Scientist: The target is a Bacillales protein containing an Activator of Hsp90 ATPase homologue 1/2-like C-terminal domain. The site is a largely helical surface mixing charged and hydrophobic side chains, and the binder is a nanobody.

The target sequence is: MPITPEQAWAFLTSSEGAKLWLGHVANLTFSEGETFTSSDGISGQFRVVKPFRQFRLKWSMKDWEKPSTLQIRLLSDKPDQTTISFHQENLDHENTREQMKLHWEEVLNEIKQKFSMMERG

The starting nanobody is: AVQLQASGGGFVQPGGSLRLSCAASGFIFIFFHMGWFRQAPGKEREFVSYISRHGDTTYYEDSVKGRFTISRDNSKNTVYLQMNSLRAEDTATYYCAARISPKNYRKPSEKDYWGQGTQVTVSS

Here is the predicted structure of the unmutated complex.
Amino acid sequence: MPITPEQAWAFLTSSEGAKLWLGHVANLTFSEGETFTSSDGISGQFRVVKPFRQFRLKWSMKDWEKPSTLQIRLLSDKPDQTTISFHQENLDHENTREQMKLHWEEVLNEIKQKFSMMERG
Amino acid sequence: AVQLQASGGGFVQPGGSLRLSCAASGFIFIFFHMGWFRQAPGKEREFVSYISRHGDTTYYEDSVKGRFTISRDNSKNTVYLQMNSLRAEDTATYYCAARISPKNYRKPSEKDYWGQGTQVTVSS
Repeated sequence: MPITPEQAWAFLTSSEGAKLWLGHVANLTFSEGETFTSSDGISGQFRVVKPFRQFRLKWSMKDWEKPSTLQIRLLSDKPDQTTISFHQENLDHENTREQMKLHWEEVLNEIKQKFSMMERG
Repeated sequence: AVQLQASGGGFVQPGGSLRLSCAASGFIFIFFHMGWFRQAPGKEREFVSYISRHGDTTYYEDSVKGRFTISRDNSKNTVYLQMNSLRAEDTATYYCAARISPKNYRKPSEKDYWGQGTQVTVSS
């Protein structure tokens, strides 16, 4: 994406951006150790928060027997260009793994579309 | 097994109201954008309304704007269509649909999950 890691981080932690990967969550601070529950049925706990670089968190849906681990990395090989990587572990069921893959692909498309719209102008 | 069960249709006089429900199972509901389409006999299935997966973006076909309201309740895995000021031309079978991508949301797609539909009849 044609954005800096700082711009990507600012969006991911904004109310608009956080909704895409966490759902509707009030008063989120993105602090290590912080737990959250969205009205959408997503819950979790931040384990690692490295500004402009990385999140690692427990991430779960209602009715899951145990949480997954979600990692988001901001990777910058060139000035003003950042890759946003979603990686998720501890998904026990193949159908769940497939749905999560499609979901994170759509979340990335939503983020990409947001910044493509900002370039018009 | 994916299921989209639409209900709430019926017979109503012009100017009346109906509320359609579509209960979803067999997939992770909060990942899917939801839509309503309708089909009258002898016509192609047409777009009615759409709501984003997080519920904050909605679109409507022009002839239903201001009369129909789409909503969703992610805790109940259900999408709704409140239909007010019904007209004879609203008579159709109404289908709910679920899709992962918002692209071309006004067009039916083979990749969508579809419900069986519920009949709405508006007649004096």

Colleague: The structures and outcomes here all come from computation, not from measurement. Numbering runs sequentially along each chain, with no antibody scheme. Each mutant is compared with the template, the best design so far.

Scientist: Take F31Q, H54E and I100N. The binder's Phe31, in CDR1, rests against target Trp59, Met100 and His103. Its His54, in CDR2, meets target Lys19 and His24, and its Ile100, in CDR3, grazes target Leu102 and Glu106. What happens?

Colleague: The mutant ranks far worse and has no reliable placement. Losing hydrophobic contact at position 31 may contribute, but the changes can't be separated.

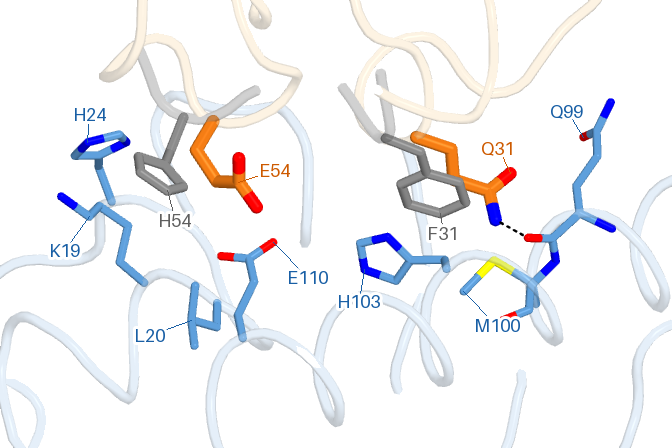
F31Q and H54E near target Lys19, His24, Met100 and His103, with old side chains gray, new ones orange and target residues blue. The close-ups each come from a single predicted structure, whose polar contacts are dashed; the discussion ignores those that don't recur across predictions.

Scientist: What about F27H, I30W and R53H? In CDR1, Phe27 brushes target Gln99, and Ile30 contacts target Asp40, Ile42 and Met61. In CDR2, Arg53 hydrogen-bonds to the target's Leu20 backbone and forms a salt bridge with its Glu110.

Colleague: Predicted affinity decreases sharply, and no dependable complex emerges. Tryptophan may be too bulky there, and histidine lacks arginine's reach and steady charge.

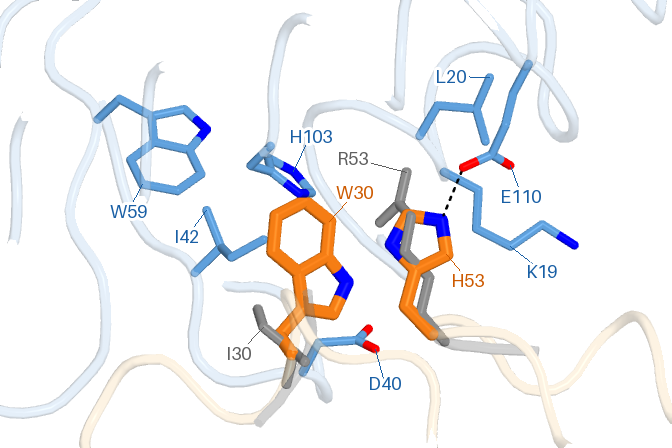
I30W and R53H with target Leu20, Asp40, Ile42 and Glu110.

Scientist: And H54W alone, replacing the histidine beside target Lys19 and His24?

Colleague: It is expected to hurt. Tryptophan spreads over target Lys19, Leu20, Gly23, Asp40 and Ile42, and binder Ile100 settles against target Leu102. Binder Arg53 loses its backbone hydrogen bond, though that may not be the cause. Perhaps the large ring fits awkwardly despite touching more.

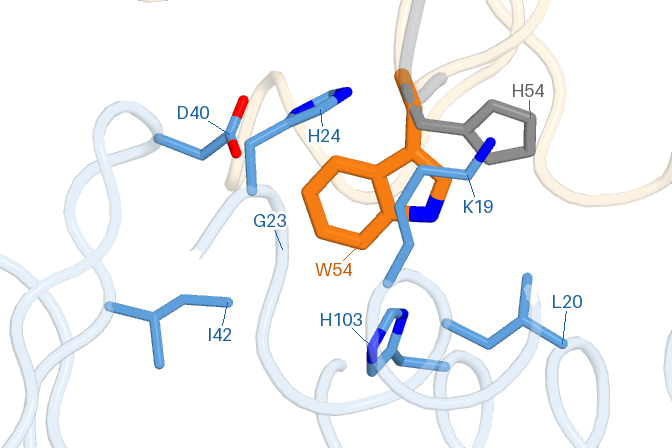
H54W among target Lys19, Leu20, Gly23, His24, Asp40 and Ile42.

Scientist: Suppose CDR2 takes R53Q, H54T and D56W. Its Arg53 holds target Leu20 and Glu110, its His54 meets target Lys19 and His24, and its Asp56 forms a salt bridge with that lysine.

Colleague: That is predicted to weaken binding greatly, leaving the nanobody's position uncertain. Stripping the loop of its charge pairing while adding bulk is a plausible cause.

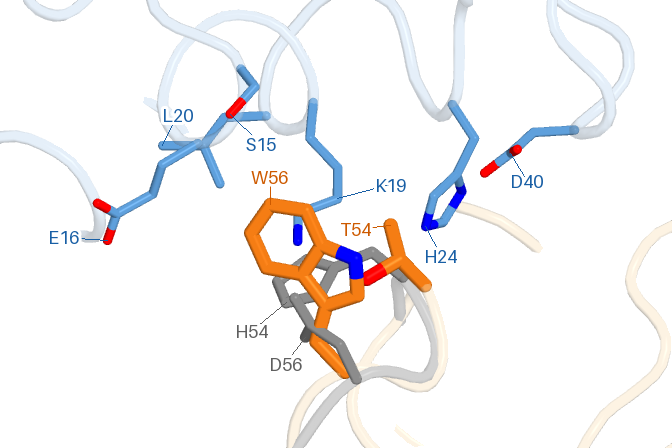
D56W and H54T, laid onto the template's pose, near target Glu16, Lys19 and His24.

Scientist: How do D56R, I100T and P102A fare? Binder Asp56 pairs with target Lys19. In CDR3, Ile100 skims target Leu102 and Glu106, and Pro102 skims the same glutamate.

Colleague: They are predicted to be very harmful, and there is no trustworthy arrangement to inspect. Arginine could repel the lysine, although the CDR3 changes may matter too.

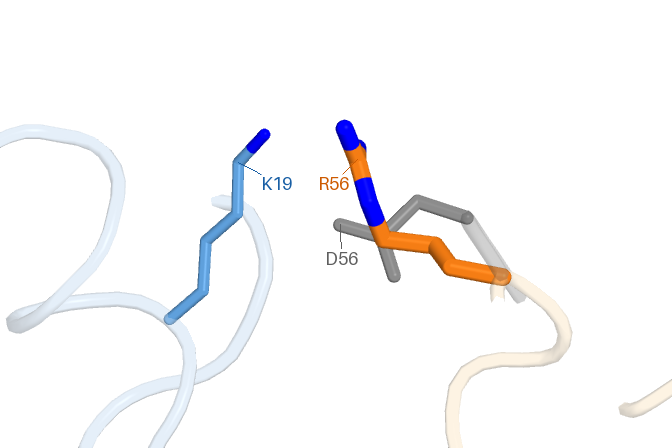
D56R beside target Lys19.

Scientist: What does P102R do alone, given the proline's faint contact with target Glu106?

Colleague: It is predicted to be harmless, with no gain, so the template stays. Binder Arg102 makes a backbone hydrogen bond with target Glu106, and binder Ile100 leans on target Leu102, but neither shows up as a benefit.

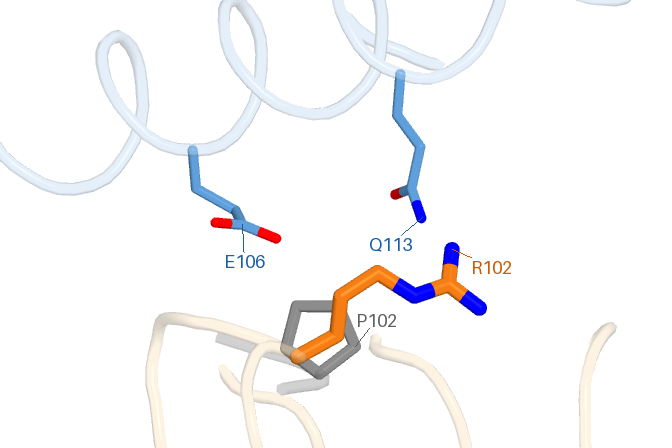
P102R with target Glu106 and Gln113.

Scientist: Consider H54D, D56S and S101M. Binder His54 touches target Lys19 and His24, binder Asp56 pairs with that lysine, and CDR3's Ser101 just reaches target Glu106.

Colleague: This mutant ranks far worse, without a convincing docked structure. As in the earlier combinations with glutamate or threonine, position 54 loses its ring. That might cost packing, but none of those changes appears alone.

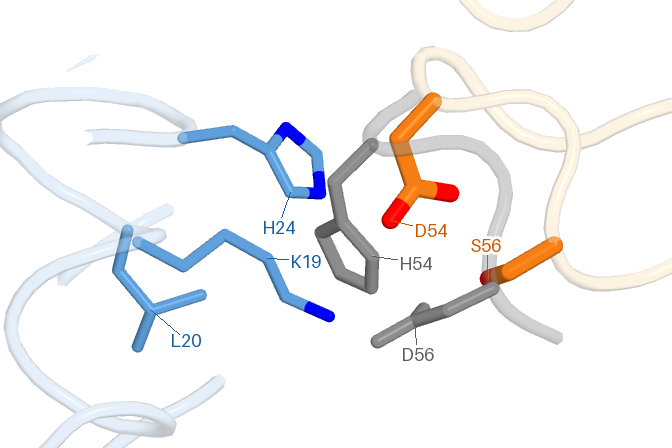
H54D and D56S near target Lys19, Leu20 and His24.

Scientist: What of H33R with R53N? CDR1's His33 lightly touches target Glu106 and Glu110, while binder Arg53 engages target Leu20 and Glu110.

Colleague: Predicted affinity is about unchanged, and the pair isn't kept. Binder Asn53 makes no lasting contact, but binder Arg33 takes over the salt bridge to target Glu110. Apparently the positive charge can come from either loop.

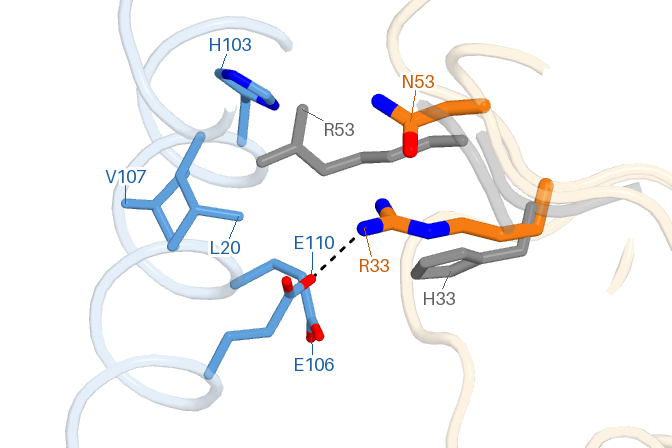
R53N and H33R with target Leu20, Glu106 and Glu110.

Scientist: And H54F, in place of the histidine against target Lys19 and His24?

Colleague: It ranks about the same, so the starting design remains the template. Phenylalanine keeps those contacts and adds target Gly23 and Asp40, while binder Arg53 loses its bond to the target's Leu20 backbone. The gains and loss may cancel.

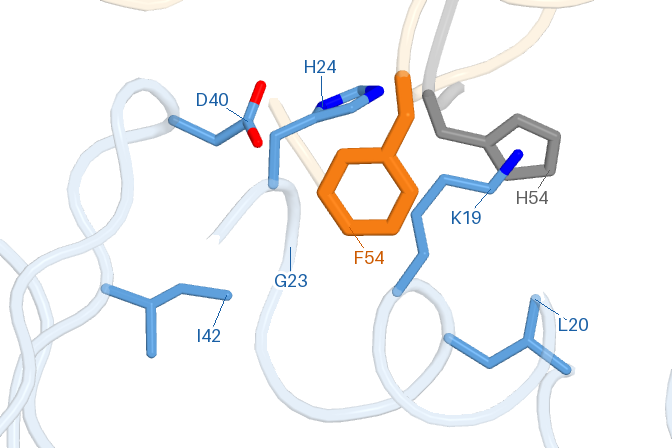
H54F beside target Lys19, Gly23, His24 and Asp40.

Scientist: Now F31I and I100L. Binder Phe31 lies against target Trp59, Met100 and His103, and binder Ile100 grazes target Leu102 and Glu106.

Colleague: Together they are expected to help, and this becomes the template. Binder Ile31 contacts target Gln99 and His103, and binder Leu100 meets target Leu102. Binder Ile28 also gains target Met61 and Met100, and binder Arg53 gains target His103. A smaller residue at 31 may let its neighbors settle closer, though neither change is isolated.

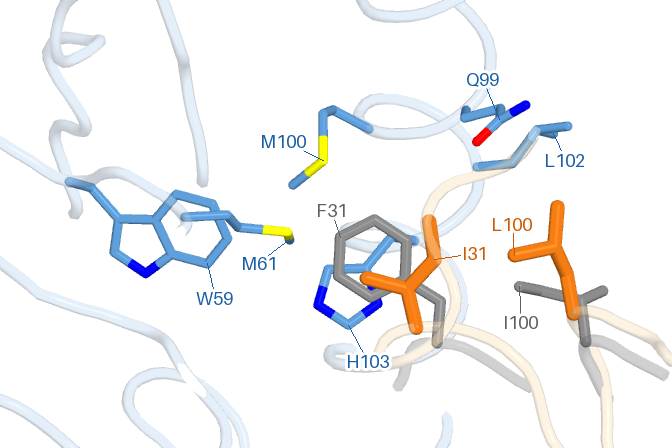
F31I and I100L among target Trp59, Gln99, Met100, Leu102 and His103.

Scientist: From there, what about I31W and S101Q? Binder Ile31 touches target Gln99 and His103, and binder Ser101 now hydrogen-bonds to target Glu106.

Colleague: Predicted affinity decreases steeply, and the binding mode is unresolved. Tryptophan may crowd the target's helix, and the longer glutamine may not reproduce serine's bond.

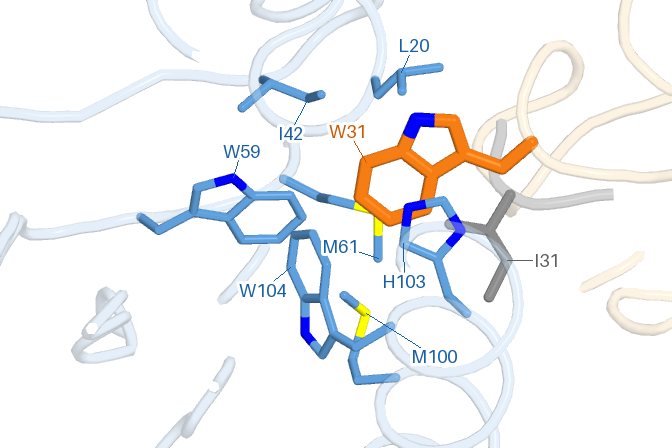
I31W with target Trp59, Met61, Met100, His103 and Trp104.

Scientist: Take L100I, S101L and E110D in CDR3. Its Leu100 contacts target Leu102, its Ser101 bonds to target Glu106, and the binder's own Glu110 has no stable target contact.

Colleague: The set is predicted to strengthen binding and is carried forward. The restored Ile100 meets target Gln99, Leu102 and His103, while binder Leu101 lies along target Leu102, Glu105 and Glu106. Binder His33 gains a hydrogen bond to target Glu106, and binder Asp110 stays unengaged. Broader coverage of the helix is a likely reason, since even glutamates offer carbon atoms for leucine to rest against.

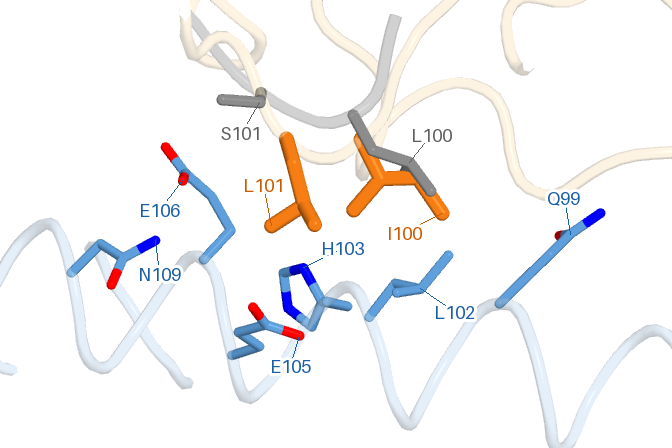
L100I and S101L along target Gln99, Leu102, His103, Glu105 and Glu106.

Scientist: How does H54F do on this template, where the histidine contacts target Lys19 and Leu20?

Colleague: Here it ranks better and joins the template. The phenylalanine touches target Lys19 and His24, while binder Ile30 loses target Ile42 and Met61. Those contacts don't explain the gain, but a change that is neutral in one background can evidently count in another.

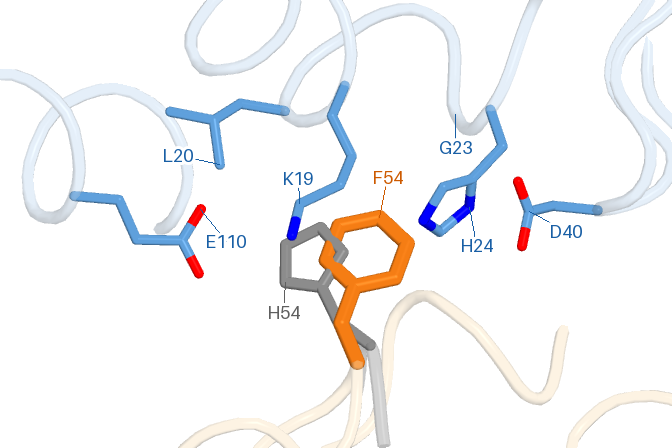
H54F near target Lys19, Leu20 and His24.

Scientist: What about I31F with P102R? Binder Ile31 meets target Gln99 and His103, and binder Pro102 now rests on target Glu106.

Colleague: The ranking hardly moves, so neither is kept. Binder Phe31 adds target Trp59, Met61 and Met100. Binder Arg102 forms salt bridges with target Glu106 and Glu110, a backbone hydrogen bond with the former, and a hydrogen bond with target Gln113. Binder Ile28 loses target Trp64. The cost of taking charged groups out of water may offset the richer interface.

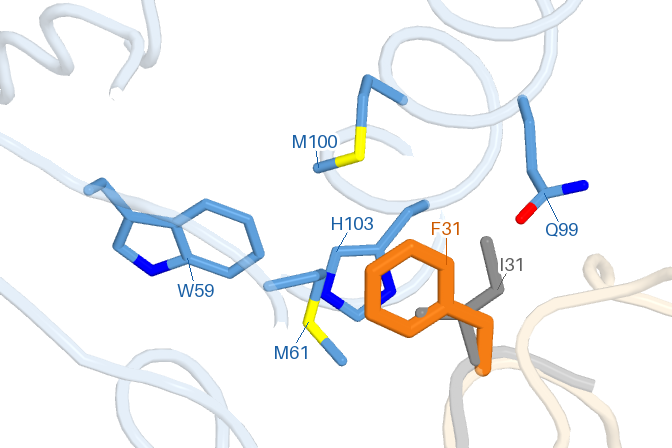
I31F among target Trp59, Met61, Gln99, Met100 and His103.

Scientist: And F32Y, where CDR1's Phe32 sits against target Gln99?

Colleague: It is expected to hurt badly. The tyrosine hydrogen-bonds to target Gln99. Binder Ile28 gains packing and a backbone hydrogen bond there too, but loses target Trp64, and binder Ile30 regains target Ile42. These shifts don't account for so large a drop.

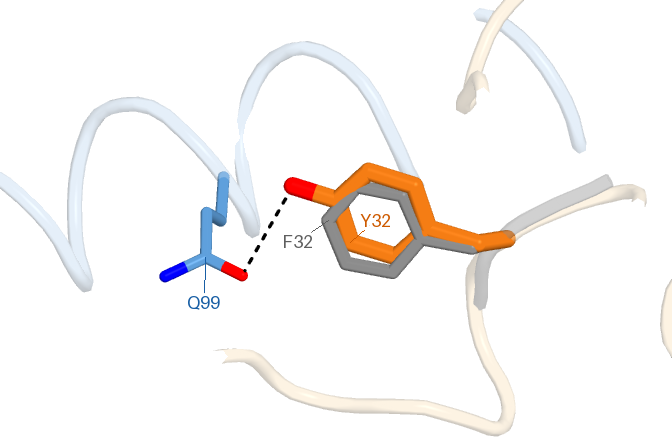
F32Y beside target Gln99.

Scientist: Suppose F32Y comes with S52N and P102R. Binder Phe32 touches target Gln99, CDR2's Ser52 has no consistent partner, and binder Pro102 touches target Glu106.

Colleague: Predicted affinity increases, making this the template. Binder Tyr32 now both bonds to and rests against target Gln99, as does binder Ile28, and binder Ile30 regains target Met61. Binder Asn52 has no persistent contact, and binder Arg102 only brushes target Glu106 and Gln113. Target Trp64 and His24 slip away from binder Ile28 and Phe54, respectively. Given the result for F32Y alone, the changes seem to depend on one another, perhaps through loop shape.

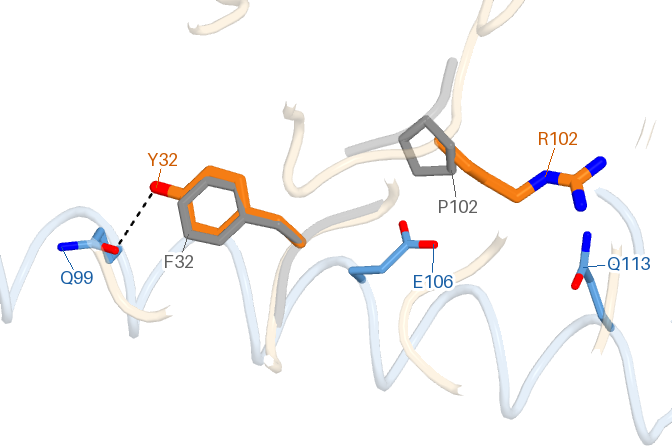
F32Y and P102R with target Gln99, Glu106 and Gln113.

Scientist: How about I31Y, F54L and L101E? Binder Ile31 contacts target Gln99 and His103, binder Phe54 meets target Lys19 and Leu20, and binder Leu101 covers target Leu102, Glu105 and Glu106.

Colleague: They are predicted to weaken binding severely. Binder Glu101 lands near target Glu105, suggesting repulsion. Binder Tyr31 touches target Met61, Met100 and His103, and binder Leu54 touches target Lys19 and His24. Although binder Arg53 gains target His103, binder Tyr32 lets go of target Gln99 and binder His33 loses packing against target Glu106, so a disturbed CDR1 may share the blame.

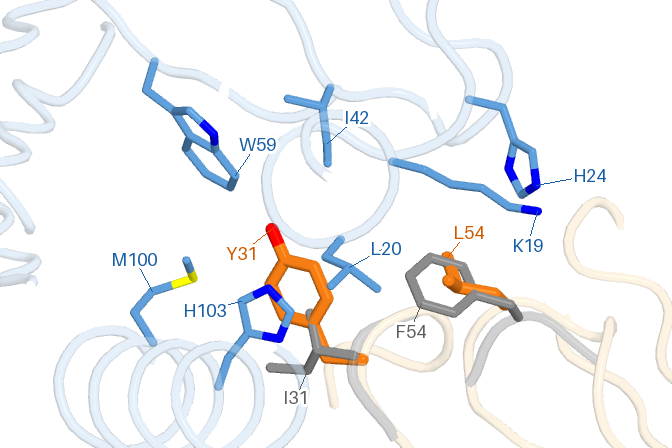
I31Y and F54L near target Lys19, His24, Met100 and His103.

Scientist: And D56S alone, replacing the aspartate paired with target Lys19?

Colleague: It is predicted to be harmless but no improvement, and the template stands. Serine makes no steady contact, so the salt bridge seems to contribute little, perhaps because water competes for both charges.

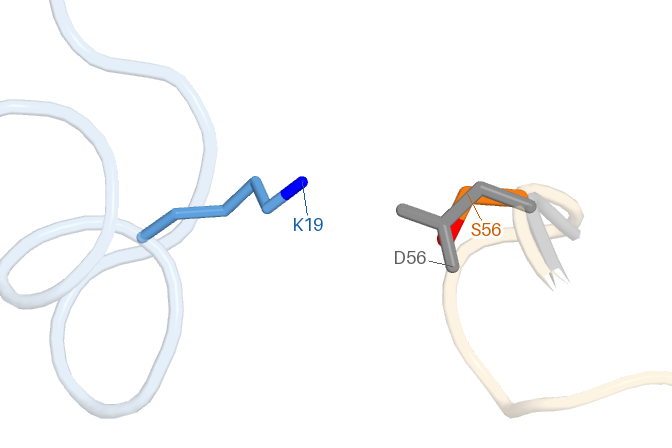
D56S beside target Lys19.

Scientist: Which design is best overall?

Colleague: The one carrying F31I, F32Y, S52N, H54F, S101L, P102R and E110D. It ranks far better than the start, and its interface is predicted with confidence.

Its sequence is: AVQLQASGGGFVQPGGSLRLSCAASGFIFIIYHMGWFRQAPGKEREFVSYINRFGDTTYYEDSVKGRFTISRDNSKNTVYLQMNSLRAEDTATYYCAARILRKNYRKPSDKDYWGQGTQVTVSS

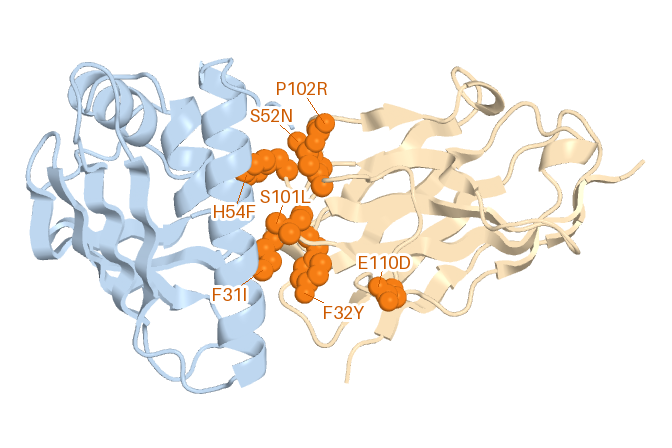
The whole final complex, with the target pale blue, the binder pale orange and side chains that differ from the start as orange spheres.

Scientist: So what does this target want from a binder?

Colleague: The predictions favor medium-sized hydrophobic side chains along the target helix from Gln99 to Glu106, supplied by binder Ile31, Ile100 and Leu101, though phenylalanine is tolerated at 31. Binder Ile28 and Ile30 extend that surface toward target Met61. Hydrogen bonds run to target Gln99 from the binder's Ile28 backbone and Tyr32, and to target Glu106 from its His33. The tyrosine is favored only alongside S52N and P102R.

They also favor an arginine facing target Glu110, here binder Arg53, and a single aromatic ring at binder position 54 against target Lys19. The salt bridge from binder Asp56 looks optional.

They argue against tryptophan at 54. Less certainly, because the evidence comes from combined changes, they disfavor tryptophan at 30 or 31, small or acidic residues at 54, and a negative charge at 101 beside the target's glutamates. Extra contacts alone don't ensure higher predicted affinity, so each change needs judging in the design that will carry it.